# Changing a minibinder against a Rotaria GP-PDE domain-containing protein

The target was a GP-PDE domain-containing protein from Rotaria sp. Silwood1.

Target sequence (possibly a single domain): MDHMEVDDIEEKINTLETYCRVVNEARTDILEIDIRKTVDEHLVLNHDGIINGVNVNESTLEQLQKLDPQLITLDQVLSEFQSTSSLVYFFDMKDIKAILLTLGAIKQYNIENHVIFGAGDRTINKEL

Starting binder: SEYENMSPEELLEKIEEYYKSGESDELIEVLLRQMGFSEEDIERLKRQFMQLLEFMDREGLFKPQ

This is the structural model for those sequences.
Amino acid sequence: MDHMEVDDIEEKINTLETYCRVVNEARTDILEIDIRKTVDEHLVLNHDGIINGVNVNESTLEQLQKLDPQLITLDQVLSEFQSTSSLVYFFDMKDIKAILLTLGAIKQYNIENHVIFGAGDRTINKEL
Amino acid sequence: SEYENMSPEELLEKIEEYYKSGESDELIEVLLRQMGFSEEDIERLKRQFMQLLEFMDREGLFKPQ
Repeated sequence: MDHMEVDDIEEKINTLETYCRVVNEARTDILEIDIRKTVDEHLVLNHDGIINGVNVNESTLEQLQKLDPQLITLDQVLSEFQSTSSLVYFFDMKDIKAILLTLGAIKQYNIENHVIFGAGDRTINKEL
Repeated sequence: SEYENMSPEELLEKIEEYYKSGESDELIEVLLRQMGFSEEDIERLKRQFMQLLEFMDREGLFKPQ
């Protein structure tokens, strides 16, 4: 495997490749997703609030995707796994300003029973 | 209630403003109802929303101007 060795691979979280791999190969029932909002009202999946020195909340989706071509949106993930009815989405809300768009996506994809809002600590969320 | 005439954006602003006063519970319910969630889903999602707000406040991640 030319691009994959056990010791050299740091798998980037929040990419479609990683999500597809964990769902199909590791048979994961829960996807942990870090959610942030762009200035032009898109939900992007990124752990940090800065990409190459650029603030995610103050940039457009297009600007951010030029900096990180692997950057994906919540819509892309929910569309990809729409037919995988057993998945639970752990939405790690990195920015409270994203909550309205996230709630809208939950309704749009009919995943009300498949969502847990994260607060950075899964132990806290299990008390729900 | 008076909150039922607010937009989702206005409700979110009030939720952030009133979080510490203990009035955010009703506002979250109104918001979720406006967005079309069932009463069963509202109760569950509201509890998660409130815990999220508490965590963000505790960690210094949620601070109004």

However plausible they look, the structures and binding effects here were all predicted, never measured.

## Trial 1: Gly36→Ala and Arg47→Leu

Gly36→Ala in the binder's loop and Arg47→Leu in helix 3 left predicted binding essentially unchanged, so the starting design remained the incumbent. Position 36 still hydrogen-bonded to target Lys107 through its backbone, and position 47 had no lasting target contact either way.

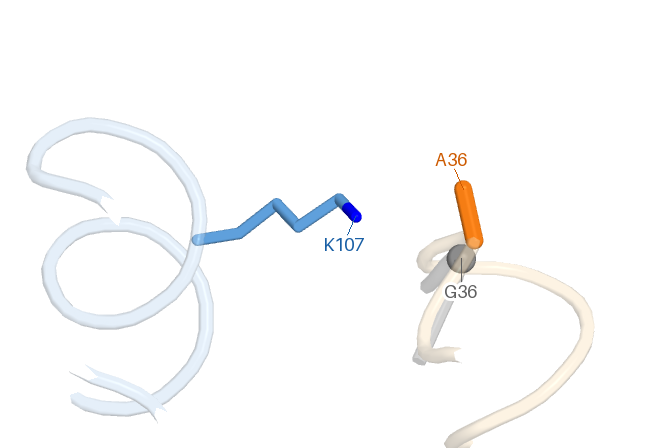
Gly36→Ala beside target Lys107, with the old residue gray, the new one orange and the target blue. Dashes in these pictures mark polar contacts in a single prediction; only those that persist from model to model count as bonds in the text.

## Trial 2: Arg44→Tyr and Phe49→His

Computed binding fell sharply with Arg44→Tyr and Phe49→His, both in helix 3. Arginine had hydrogen-bonded to target Asn113 and the Glu112 backbone, while phenylalanine had rested against target Ile99. The variant could not be placed reliably, so disruption of those contacts was only a likely explanation.

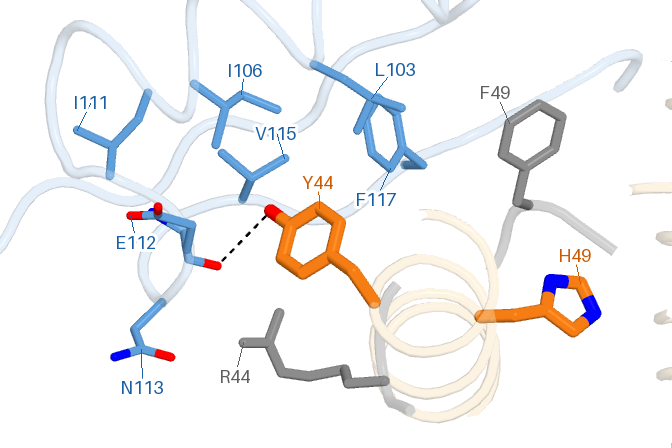
Arg44→Tyr and Phe49→His, with target Leu103, Glu112, Asn113 and Phe117.

## Trial 3: Phe37→Leu and Phe55→Thr

The modelled interaction got weaker with Phe37→Leu in the loop and Phe55→Thr in helix 3. Binder Phe37 had spanned target Leu103, Ile106, Lys107 and Glu112, whereas leucine reached only Glu112. Threonine kept target Ala119 but lost Gly120. Either smaller side chain may have buried too little surface.

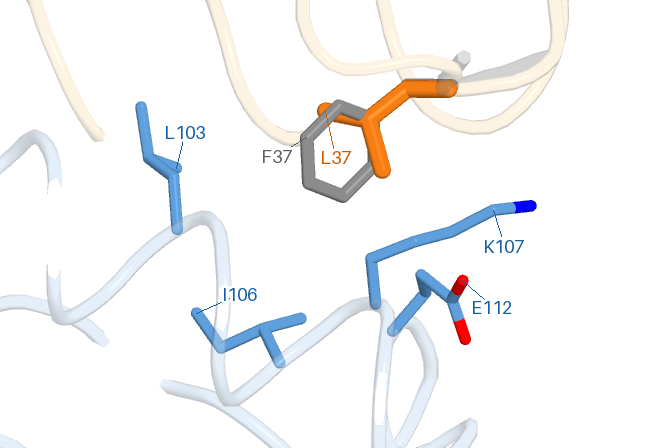
Phe37→Leu among target Leu103, Ile106, Lys107 and Glu112.

## Trial 4: Asp41→Asn and Gln48→Val

The calculation disfavored Asp41→Asn with Gln48→Val in helix 3. Asparagine replaced a like-charge encounter with target Glu112 by hydrogen bonds to Glu112 and Asn113. Valine, however, lost glutamine's contacts with target Ile116 and Leu128 and its bond to the Phe117 backbone. Its short reach may have outweighed the charge relief.

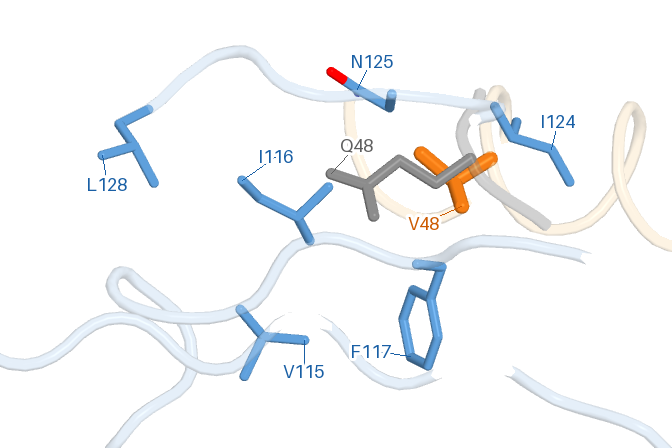
Gln48→Val with target Ile116, Phe117 and Leu128.

## Trial 5: Pro8→Asp and Met35→Phe

Computed binding held about level with Pro8→Asp in helix 1 and Met35→Phe in helix 2. Position 8 stayed against target Leu100, and the new ring added target Leu100 and Gly104 to methionine's Leu103 contact. Packing lost elsewhere, on target Ile116 and Gly120, perhaps offset that gain.

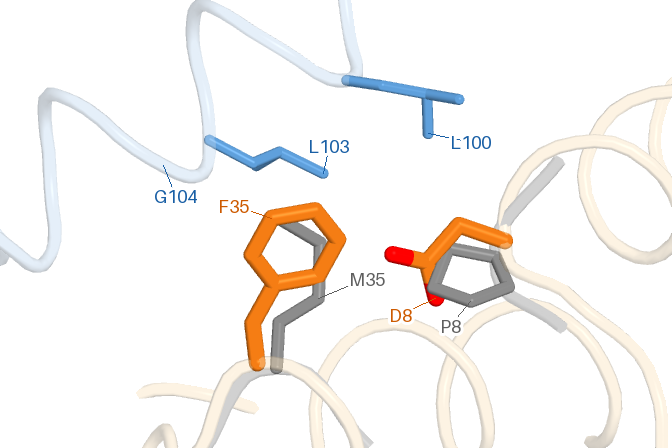
Met35→Phe and Pro8→Asp, with target Leu100, Leu103 and Gly104.

## Trial 6: Leu12→Ser and Met35→Gln

Predicted binding was greatly reduced by Leu12→Ser in helix 1 together with Met35→Gln. Leucine had nestled against target Ile99 and Leu100, which serine only grazed. Glutamine did reach target Leu100 and Leu103, but polar groups probably made poor partners for these greasy side chains.

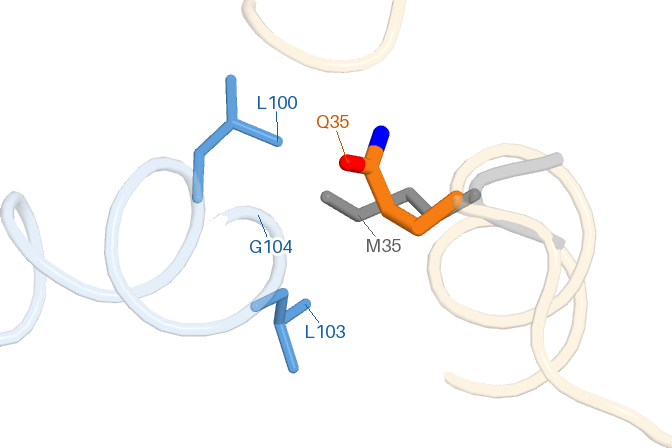
Met35→Gln beside target Leu100, Leu103 and Gly104.

## Trial 7: Leu32→Glu and Leu52→Asp

Leu32→Glu in helix 2 with Leu52→Asp in helix 3 was far inferior by the score. Binder Leu32 had covered target Leu103, and binder Leu52 had covered target Met93 and Ile96. No trustworthy pose emerged, plausibly because stripping water from a carboxylate is costly against a nonpolar surface.

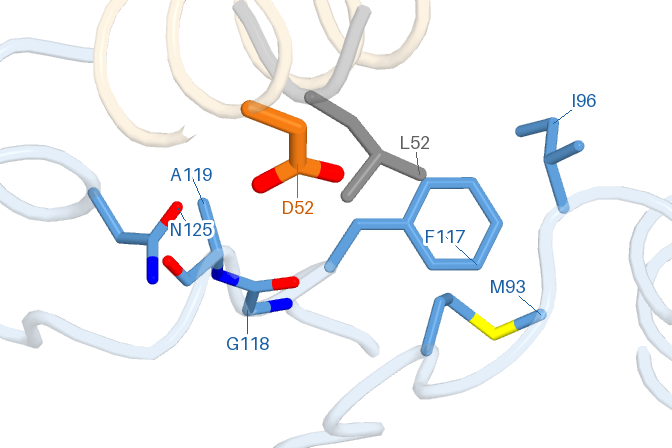
Leu52→Asp overlaid on the earlier design's pose, with target Met93, Ile96 and Phe117.

## Trial 8: Pro8→Val and Arg58→Leu

Pro8→Val, paired with Arg58→Leu in helix 3, made little difference to computed binding. Valine met target Leu100 as proline had, and arginine had only brushed target Ile124, so little seemed at stake there.

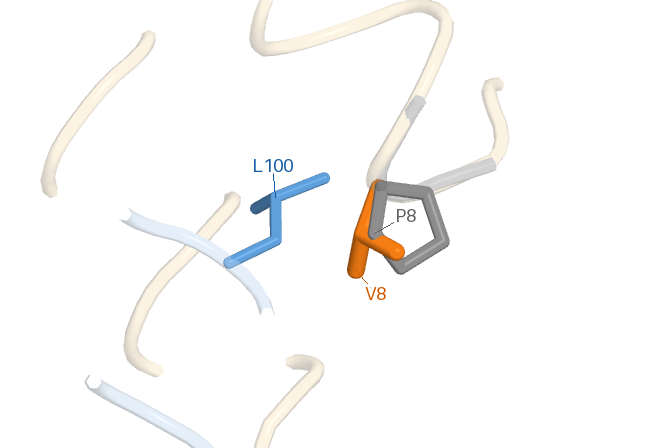
Pro8→Val next to target Leu100.

## Trial 9: Gln51→Asn and Leu52→Ile

Computed binding went down with Gln51→Asn and Leu52→Ile in helix 3. Position 51 lost only glancing contacts, while position 52 left target Met93 and Ile96 for Phe117. Isoleucine branches nearer the backbone than leucine, so shape may have mattered as well as hydrophobicity.

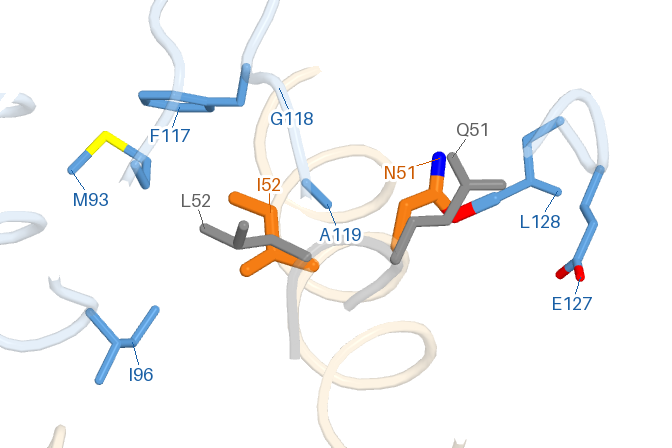
Leu52→Ile and Gln51→Asn, with target Met93, Ile96, Phe117 and Leu128.

## Trial 10: Pro8→Asn and Leu45→Tyr

Pro8→Asn with Leu45→Tyr in helix 3 improved predicted binding, and this variant became the incumbent. Leucine had scarcely reached target Phe117. Tyrosine lay against target Leu103, Ile106, Glu112 and Phe117 and hydrogen-bonded to the Glu112 backbone, apparently filling unused space with a polar-tipped ring. Asparagine kept the contact with target Leu100, and its share of the gain was not isolated.

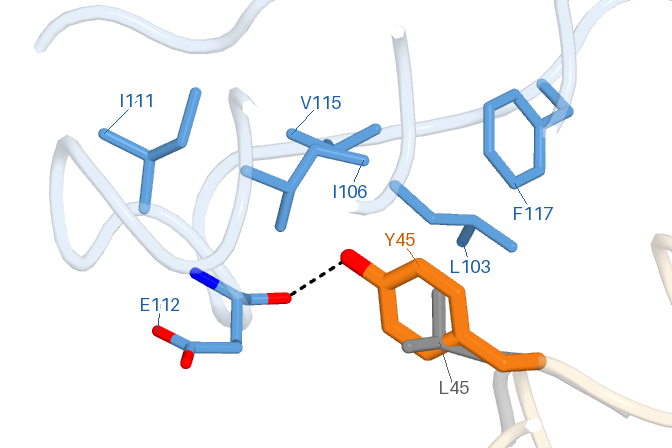
Leu45→Tyr among target Leu103, Ile106, Glu112 and Phe117.

## Trial 11: Gln48→Met and Gln51→Asn

The modelled interaction got stronger with Gln48→Met and Gln51→Asn, and both were carried into the new incumbent. Methionine gave up the bond to the target Phe117 backbone but pressed against Ile116 as well as Phe117, suggesting that a long, flexible, nonpolar chain suited this strand. Position 51 still only skimmed target Ala119, while binder Arg44 switched from target Asn113 to the Val115 backbone.

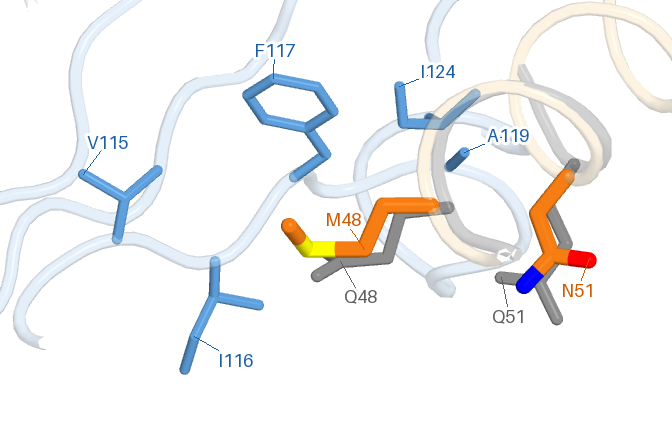
Gln48→Met and Gln51→Asn, with target Ile116, Phe117 and Ala119.

## Trial 12: Met56→Tyr and Phe62→Leu

Met56→Tyr in helix 3 and Phe62→Leu in the tail roughly tied with the incumbent in the calculation and were not kept. Position 56 traded target Asp95 for Ile96 and a bond to the Met93 backbone, while the new leucine grazed target Ile96. Binder Leu52 and Leu53 lost that same residue, possibly cancelling any benefit.

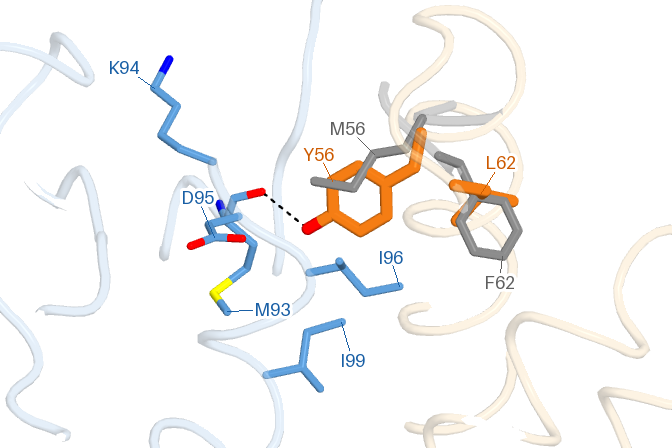
Met56→Tyr and Phe62→Leu, with target Met93, Asp95 and Ile96.

## Trial 13: Phe37→Tyr and Glu59→Ala

The calculation strongly disfavored Phe37→Tyr with Glu59→Ala. Tyrosine hydrogen-bonded to the backbone of target Leu103 and Gly104, but its packing shrank to Lys107 alone. Position 59, in helix 3, had no stable contact before or after. Accommodating the hydroxyl may have pulled the ring out of its seat.

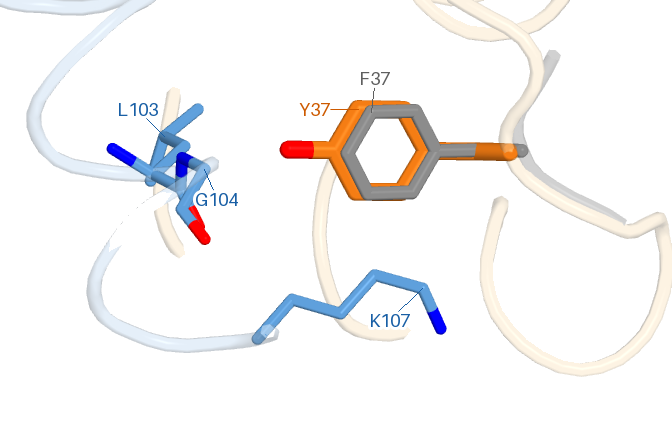
Phe37→Tyr with target Leu103, Gly104 and Lys107, the old binder overlaid on the new pose.

## Trial 14: Arg44→Phe and Met48→Trp

Computed binding dropped steeply with Arg44→Phe and Met48→Trp. Phenylalanine could not reproduce arginine's bonds to the backbone of target Glu112 and Val115, and tryptophan may have been too bulky for methionine's place on target Ile116 and Phe117. Without a dependable pose, the cause stayed uncertain.

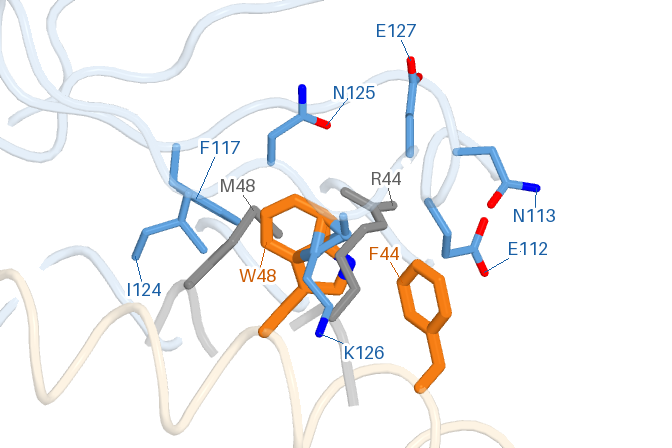
Met48→Trp and Arg44→Phe, with target Glu112, Asn113 and Phe117.

## Trial 15: Met35→His and Leu53→Met

Met35→His with Leu53→Met in helix 3 reduced predicted binding. The more polar histidine kept target Leu100 but lost Leu103, while position 53 stayed on target Ile96. The binder shifted, taking its Leu12 off target Ile99 and Leu100. A new salt bridge between binder Asp41 and target Lys107 apparently did not compensate.

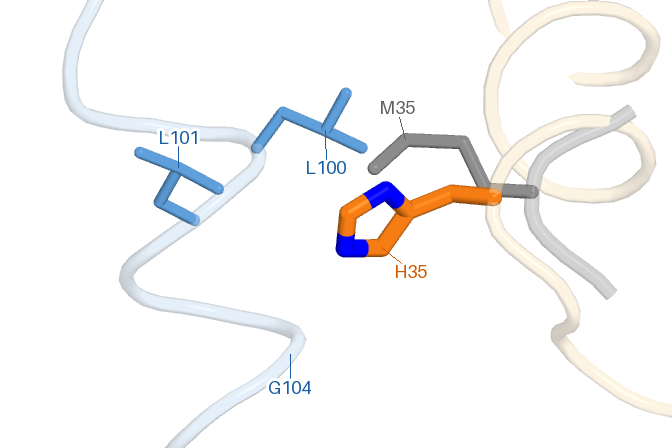
Met35→His with target Leu100, Leu101 and Gly104, the old binder overlaid on the new pose.

## Trial 16: Leu31→Tyr and Phe55→Trp

With Leu31→Tyr in helix 2 and Phe55→Trp, the modelled interaction got much weaker. Tyrosine stayed on target Leu100, and position 55 moved from target Ile124 to Gly118 and Ala119. The binder sat differently, perhaps to accommodate the bulk, and helix 1 lost contacts with target Ile99 and Leu100.

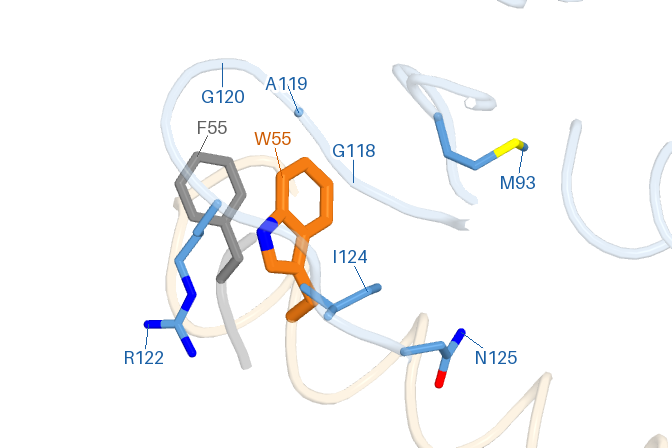
Phe55→Trp with target Gly118, Ala119 and Ile124.

## Trial 17: Leu12→Pro and Phe49→Leu

Leu12→Pro and Phe49→Leu gave a variant far inferior by the score. In a shifted pose, proline made only faint target contact, and position 49 left target Ile99 and Leu103 for Phe117. Lost packing was a likely cause, and proline may also have distorted helix 1.

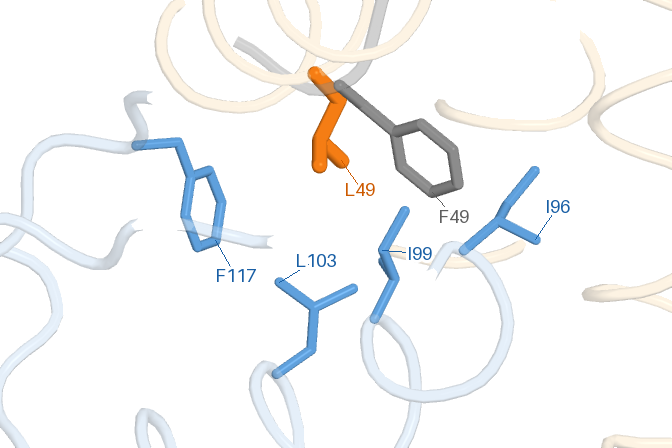
Phe49→Leu with target Ile96, Ile99, Leu103 and Phe117.

## Trial 18: Phe55→Ser and Glu59→Asp

Predicted binding was about unchanged by Phe55→Ser and Glu59→Asp, so the incumbent stayed. Serine exchanged the ring's contact with target Ile124 for packing and a backbone hydrogen bond at Ala119, while position 59 remained unengaged. A ring at 55 therefore seemed dispensable.

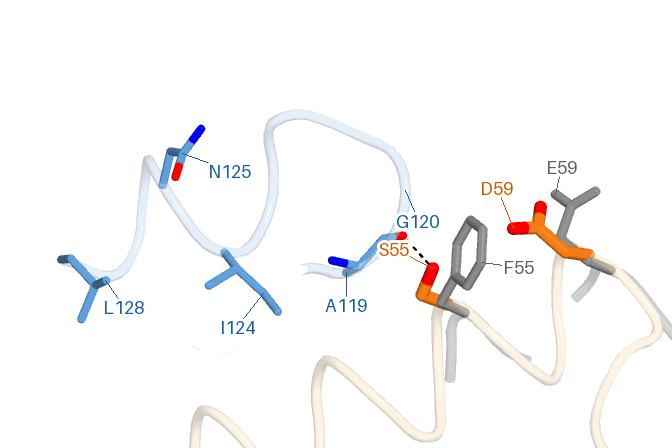
Phe55→Ser and Glu59→Asp, with target Ala119, Gly120 and Ile124.

## The final design

The best design by the calculation came from trial 11, carrying Pro8→Asn, Leu45→Tyr, Gln48→Met and Gln51→Asn. Its interface was predicted with confidence.

Final binder: SEYENMSNEELLEKIEEYYKSGESDELIEVLLRQMGFSEEDIERYKRMFMNLLEFMDREGLFKPQ

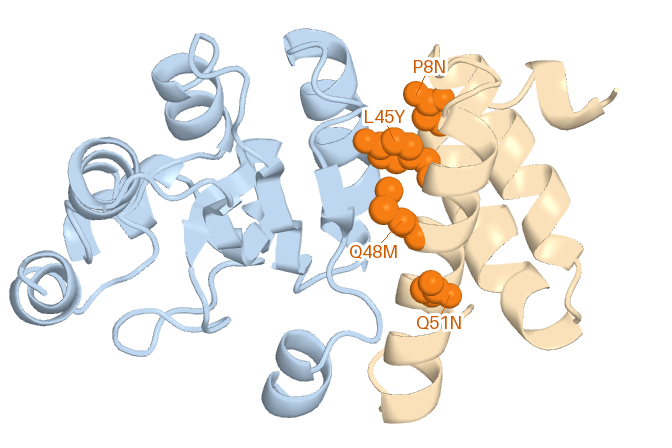
The final complex, with the target pale blue, the binder pale orange and the changed side chains as orange spheres.

## What this target wants from a binder

The predictions favored nonpolar cover for the target helix bearing Ile96, Ile99, Leu100 and Leu103, supplied by binder leucines 12, 31, 32, 52 and 53, Met35 and Phe49. In the binder's loop, they preferred phenylalanine at 37, against target Leu103, Ile106, Lys107 and Glu112.

From target Glu112 to Phe117, the favored binder had a hydrogen-bond donor at 44 (arginine), a polar-tipped aromatic at 45 (tyrosine) and a flexible hydrophobe at 48 (methionine). Binder position 8 tolerated varied side chains.

Disfavored variants put polar or charged groups on the hydrophobic face, proline at 12, or bulky rings at 44 and 48 or at 31 and 55. New hydrogen bonds or salt bridges often failed to offset lost packing. Since every trial paired its changes, these single-position preferences remained inferences.